# Substitutions in a minibinder against Flavonifractor plautii SigS

A tryptophan lies among the helices that form this site on the RNA polymerase sigma factor SigS of Flavonifractor plautii, with other hydrophobic side chains and an acidic stretch nearby. All structures and outcomes described here were computed, and none was measured at the bench.

Target sequence: MNRAEQEALIIKYRYLVRSVAYSVSNEAAKDEDALQNGLIGLWEATKKWDGNRPFEPLARRCIRCNIIDYIRSIHPDDSLEEDIPSEENIAALQSYEDQDFLALVYKLFPRRSRERRVLLALMRGESKPVIAAKLGCSRQTVYNISRAAWQKLQVEAEQEAQGR

Starting binder sequence: MKRWRDLTSEERIARMMRAAGRFYLRAHGRSRSDVSDEEWAAAIFQGVANIGDPPDPEAVREAAR

Co-folded model of the target and the binder:
């Protein structure tokens, strides 16, 4: 795709940047640096697009990833609740063992990390394609994140028991 | 119920595996009380495999107790 076509796509779809930012948080939608990073994501989508699949889902994914990456760069150690905003998430924690698992996730993975987001979404029953769409990445990336996160959880659980 | 800090490595892994099984059942509209022991063991296996690598069947059997 030539530069003129890329610029045309950016003009047509730039409204998505603030829209996607609102889906992340009201704060992100008001943060001009977050919006600038979202715009970079839109530009990346114009470079990645093969012309055969719908552009808007690709654009939303790239915008969201860049906004989330920016937010993580300025809030690397955030506490609970941005990824668990609803009472449905609380109601899903019906077992005391589920609470143990959740506590281990919070210990190992920073707030807003992709690992925490993926694990919590899986705990809610979301499918990997849905999680990938929400994170703006591929299903393979979601699998790689969850697999690595699960391995880290196992290692941590084992190390704590041995250190006793 | 034992506290997390008092569990052996095996007990902690078993708790993680059972949690994965419950998440799997919940995603399918079921609970532990709605399924047979065989279905429960299968749910643990599928739940862990959905998150990470397929688990050792012996570990699944132990977690299912």
């Amino acid at each position: 795709m030539n530069r003129a076509e890329q610029e045309a796509l950016i003009i047509k779809y730039r409204y998505l940047v603030r829209s996607v930012a609102y889906s992340v948080s009201n704060e992100a939608a008001k943060d001009e640096d977050a919006l600038q990073n979202g715009l970079i994501g839109l530009w990346e989508a114009t470079k990645k697009w093969d012309g055969n699949r719908p552009f808007e889902p690709l654009a939303r994914r790239c915008i969201r990833c860049n906004i989330i990456d920016y937010i993580r760069s300025i809030h690397p150690d955030d506490s609970l609740e941005e990824d668990i905003p609803s009472e449905e998430n609380i109601a899903a924690l019906q077992s005391y063992e589920d609470q143990d698992f959740l506590a281990l996730v919070y210990k190992l993975f920073p707030r807003r990390s992709r690992e925490r987001r993926v694990l919590l979404a899986l705990m809610r029953g979301e499918s990997k394609p849905v999680i990938a769409a929400k994170l703006g990445c591929s299903r393979q990336t979601v699998y790689n994140i969850s697999r690595a996160a699960w391995q880290k959880l196992q290692v941590e659980a084992e190390q704590e028991a041995q250190g006793r | 119920m034992k506290r997390w800090r008092d569990l052996t490595s095996e007990e902690r892994i078993a708790r993680m595996m059972r949690a994965a099984g419950r998440f799997y059942l919940r995603a399918h509209g079921r609970s532990r009380s709605d399924v047979s022991d065989e279905e429960w063991a299968a749910a643990i296996f599928q739940g862990v495999a959905n998150i990470g690598d397929p688990p050792d069947p012996e570990a699944v059997r132990e977690a299912a107790r």

The 65-residue binder faced the target's tryptophan, W150, with its first and second helices. Each trial was built on and compared with the reference, meaning the best design up to that point.

## 1. R12K

Binder R12, in the first helix, lay against target A157, E160 and A161 and formed a salt bridge with E160. With lysine there, predicted affinity increased, and R12K became the reference. K12 touched the same residues without the salt bridge. Its slimmer tip may have suited the spot, but the contacts did not explain the gain.

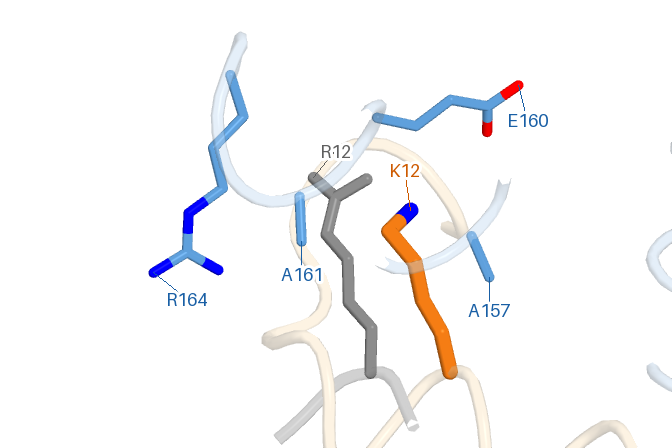
R12K near target A157, E160, A161 and R164, with the old side chain in gray, the new one in orange and target residues in blue. The close-ups each come from a single predicted structure, whose polar contacts are dashed; the text goes by what most predictions agree on, which may be fewer bonds.

## 2. R26V

Further along that helix, binder R26 made a salt bridge with target D98. Predicted binding was essentially unchanged by valine, and the reference stayed. V26 had no lasting contact with the target, suggesting that the salt bridge had contributed little.

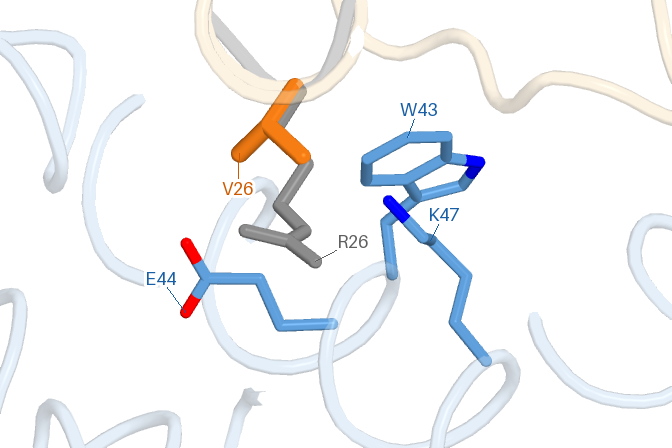
R26V, with the old binder overlaid on the new pose and target W43, E44 and K47 shown.

## 3. A20L/R26Q

In the first helix, binder A20 only grazed target W150, while R26 paired with D98. Predicted binding improved, and both substitutions were carried forward. L20 nestled against target F101, M123 and W150, and Q26 hydrogen-bonded to Q94. Leucine plausibly filled hydrophobic space that alanine had left empty, although neither substitution was tested alone.

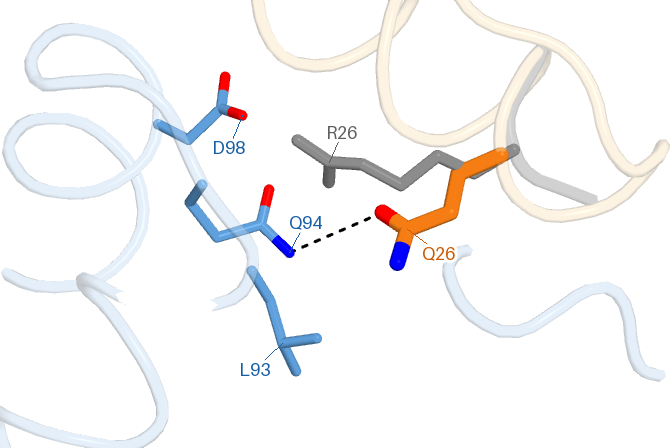
R26Q beside target L93, Q94 and D98.

## 4. K12R/Q26A

Binder K12 rested on target A157, E160 and A161, and Q26 held the hydrogen bond to Q94. The pair decreased predicted affinity and was dropped. R12 regained the E160 salt bridge, while A26 lost steady contact. This agreed with the earlier preference for lysine, though the missing hydrogen bond may also have mattered.

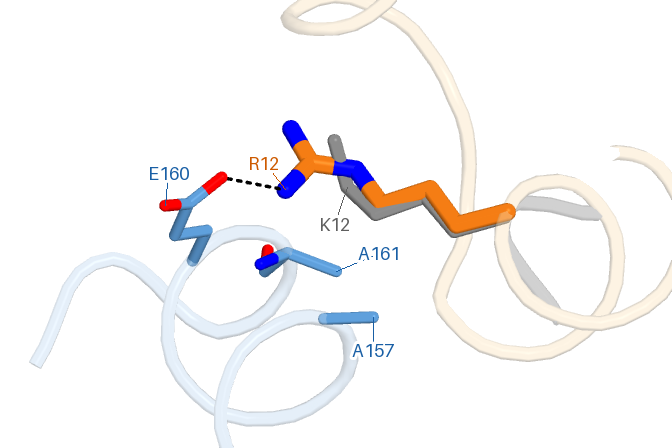
K12R next to target A157, E160 and A161.

## 5. L7W/R15K

Binder L7, in the opening loop, brushed target A161, and R15, in the first helix, formed salt bridges with E97 and D100. Predicted binding was reduced, so the reference stood. W7 added no real contact, and K15 reached only E97. Arginine's broad guanidinium group probably spanned the carboxylates better, though a cost from W7 could not be excluded.

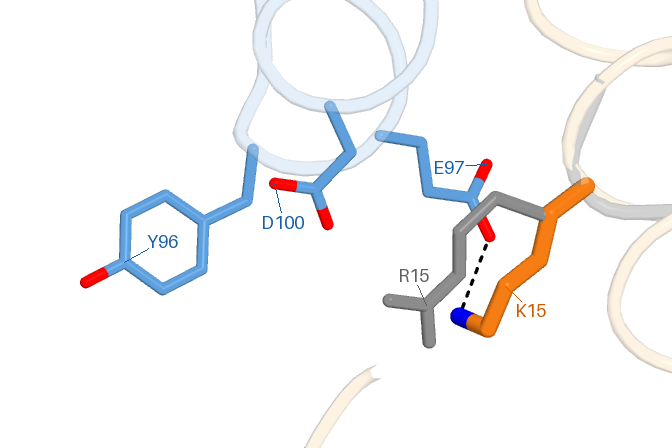
R15K with target Y96, E97 and D100.

## 6. M1Q/D53S

The binder's terminal M1 leaned on target Y96. D53, in the loop after the second helix, hydrogen-bonded to target Y143 and formed a salt bridge with R147. Predicted affinity held about level, and neither substitution was kept. Q1 had no stable partner and S53 only skimmed Y143 and R147, so the original interactions appeared dispensable, perhaps because water competes for exposed polar groups.

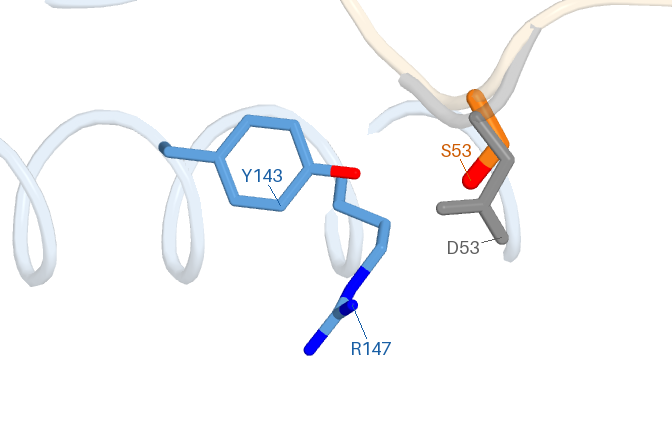
D53S alongside target Y143 and R147.

## 7. A19G/G52K

Binder A19, in the first helix, sat against target D98 and F101, while loop residue G52 lightly touched Y143, R147 and W150. Predicted affinity decreased sharply, and the pair was discarded. G19 kept only faint contact, and K52 pressed on R147 and W150. Glycine may have loosened the helix, or lysine may have been repelled by R147.

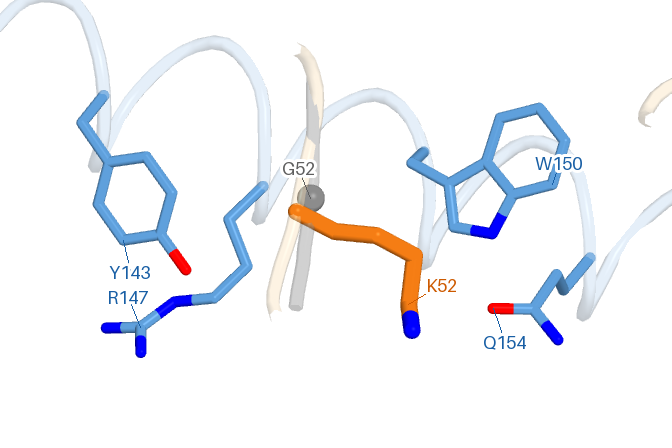
G52K among target Y143, R147, W150 and Q154.

## 8. F23L

Binder F23 reached from the first helix to target Q94, D98, L102 and M123. Leucine reduced predicted binding and was not adopted. Of those partners, L23 retained only M123. It was still hydrophobic, so the loss likely reflected the reach and flat surface of the aromatic ring.

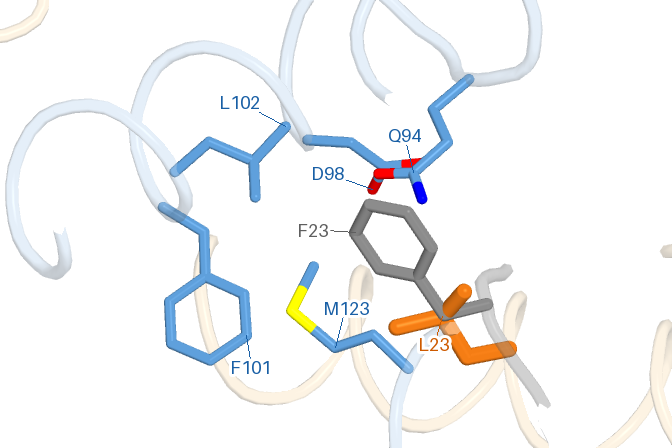
F23L surrounded by target Q94, D98, F101, L102 and M123.

## 9. A27I

Binder A27, late in the first helix, made glancing contact with target M123, R124 and G125. Isoleucine left predicted binding about the same, and alanine stayed. I27 settled against R124 and G125, but this charged residue and loop probably offered little hydrophobic surface to bury.

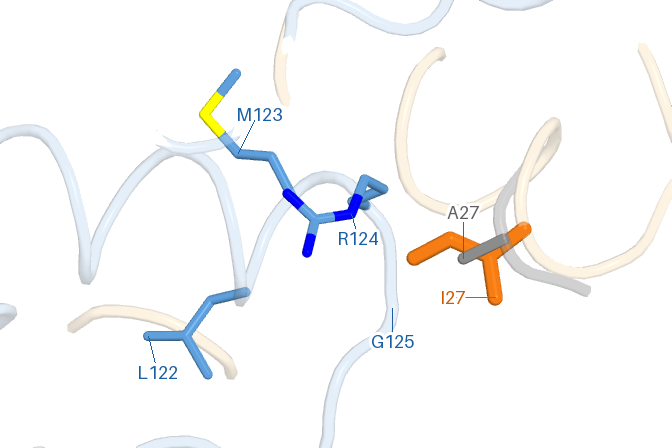
A27I facing target L122, M123, R124 and G125.

## 10. R18K

Binder R18, in the first helix, formed a salt bridge with target E97. Predicted affinity showed no clear change, and the reference was retained. K18 made the same bridge, so either positive side chain seemed adequate for this carboxylate.

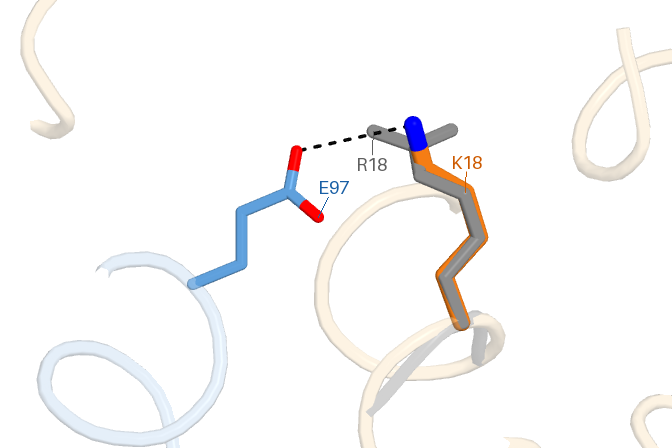
R18K opposite target E97.

## 11. A27S/I51L

Binder A27 skirted target M123, R124 and G125. I51, in the second helix, lay against target L119, L122 and W150, with its backbone hydrogen-bonded to S146 and R147. Predicted binding was effectively unchanged, and neither substitution was carried forward. Both new residues reproduced the old contacts, probably because serine is small and leucine matches isoleucine in size and hydrophobicity.

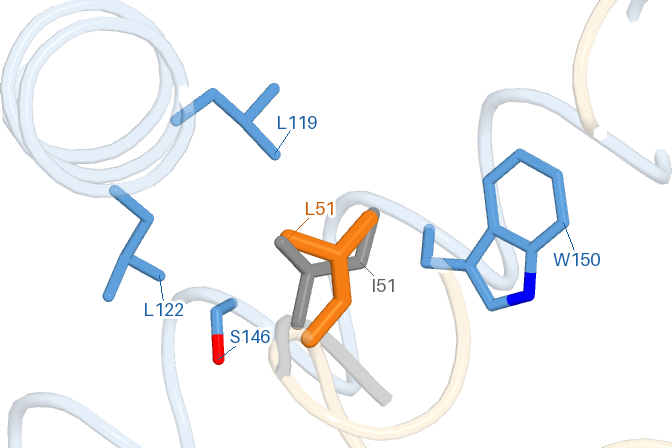
I51L against target L119, L122, S146 and W150.

## 12. R15M/G52R

Binder R15 bridged target E97 and D100, and G52 sat at the fringe of Y143, R147 and W150. A decrease in predicted affinity left the reference in place. M15 touched E97 and F101 without salt bridges, R52 lay on W150, and binder R3 took up a bridge to D100. Losing the charge at 15 and adding bulk at 52 were both plausible causes.

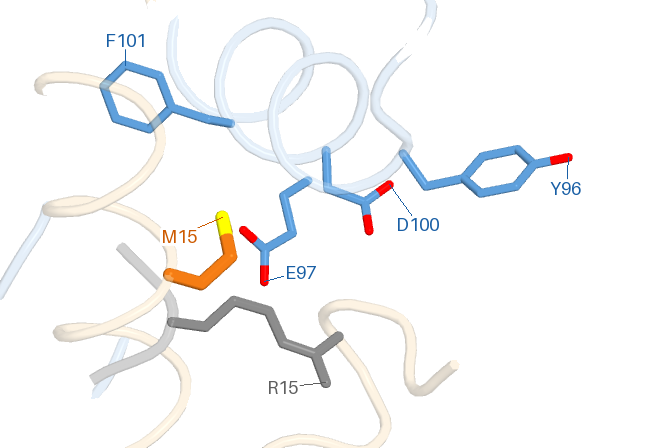
R15M near target Y96, E97, D100 and F101.

## 13. G52A

Here binder G52, in marginal contact with target Y143, R147 and W150, was changed alone. Predicted binding stayed much as it was, so glycine remained. A52 met R147 and W150, while binder N50 lost a hydrogen bond to target K128. The loop apparently had room for a methyl group and did not require glycine.

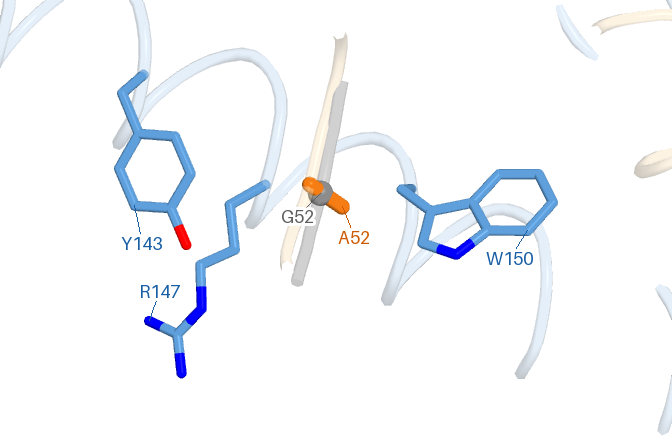
G52A beside target Y143, R147 and W150.

## 14. L20F/G52Y

Binder L20 occupied the space between target F101, M123 and W150, and G52 lay just off Y143, R147 and W150. Predicted binding was greatly reduced, and the pair was set aside. F20 kept leucine's partners and Y52 reached R147, W150 and Q151, but binder W4, I13 and R15 lost contacts with target A157, E158 and D100, respectively. Either ring, or both, may have shifted the binder's seating.

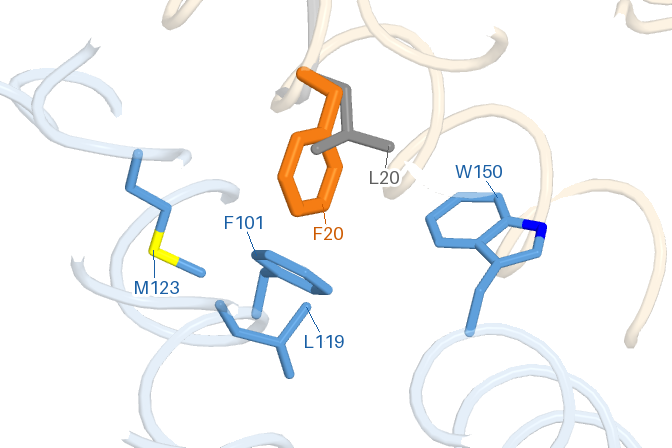
L20F, with the old binder overlaid on the new pose, among target F101, L119, M123 and W150.

## 15. M16N

Binder M16 extended from the first helix across target F101, W150, L153, Q154 and A157. With asparagine, predicted affinity decreased steeply, and methionine was kept. N16 reached only F101 and W150. The shorter side chain probably left a gap and placed a polar amide in largely hydrophobic surroundings.

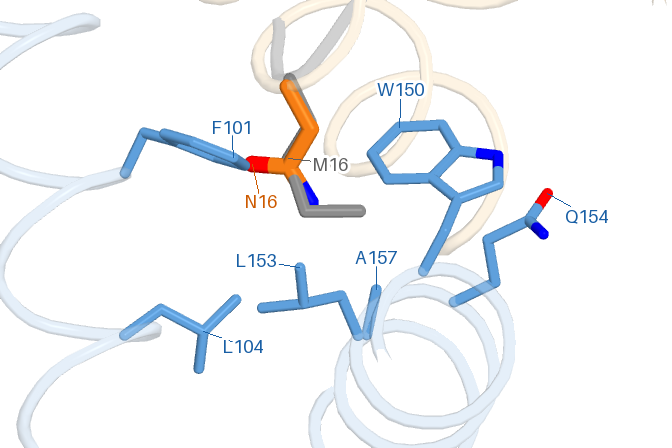
M16N amid target F101, L104, W150, L153, Q154 and A157.

## 16. L20W/D53M

Binder L20 contacted target F101, M123 and W150, while D53 engaged Y143 and R147. The pair reduced predicted binding and was not kept. W20 additionally reached L119 and L122, but binder M16 lost target A157, F23 lost L102, and M53 only brushed Y143 and R147. Since serine had been tolerated at 53, crowding by tryptophan seemed the likelier cause, though it was not isolated.

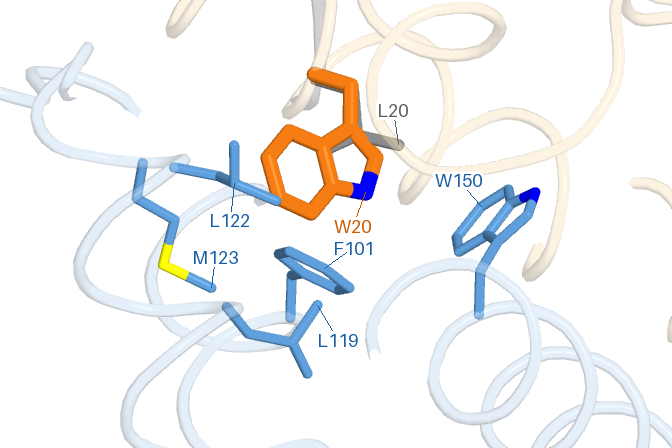
L20W, with the old binder overlaid on the new pose, near target F101, L119, L122, M123 and W150.

## The resulting design

The best design came from trial 3 and carried R12K/A20L/R26Q. Its predicted binding was greatly improved over the start, and its interface was modelled with confidence.

Final binder sequence: MKRWRDLTSEEKIARMMRALGRFYLQAHGRSRSDVSDEEWAAAIFQGVANIGDPPDPEAVREAAR

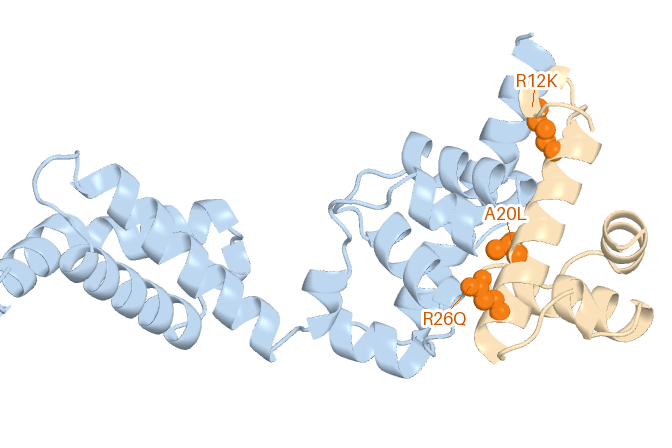
The final complex, with the target in pale blue, the binder in pale orange and side chains that differ from the start as orange spheres.

## What the predictions favored

The predictions favored well-fitted hydrophobic side chains over the target surface around F101, M123 and W150. On the binder, that meant a long nonpolar residue such as methionine at 16, an aromatic ring at 23, leucine at 20 and isoleucine or leucine at 51. The evidence was clearest at 16 and 23, where single substitutions lowered predicted affinity.

Among polar positions, the predictions favored lysine over arginine at binder position 12 and, from paired substitutions only, arginine at 15 facing target E97 and D100. Either served at 18. Glutamine at 26 accompanied a gain, while positions 1 and 27 and the salt bridge at 53 appeared forgiving.

The choices to avoid were a short polar residue at 16 and a smaller aliphatic one at 23. Aromatic residues at 20, glycine at 19, tryptophan at 7 and large side chains at 52 also warranted caution, since each appeared only in pairs with reduced predicted binding.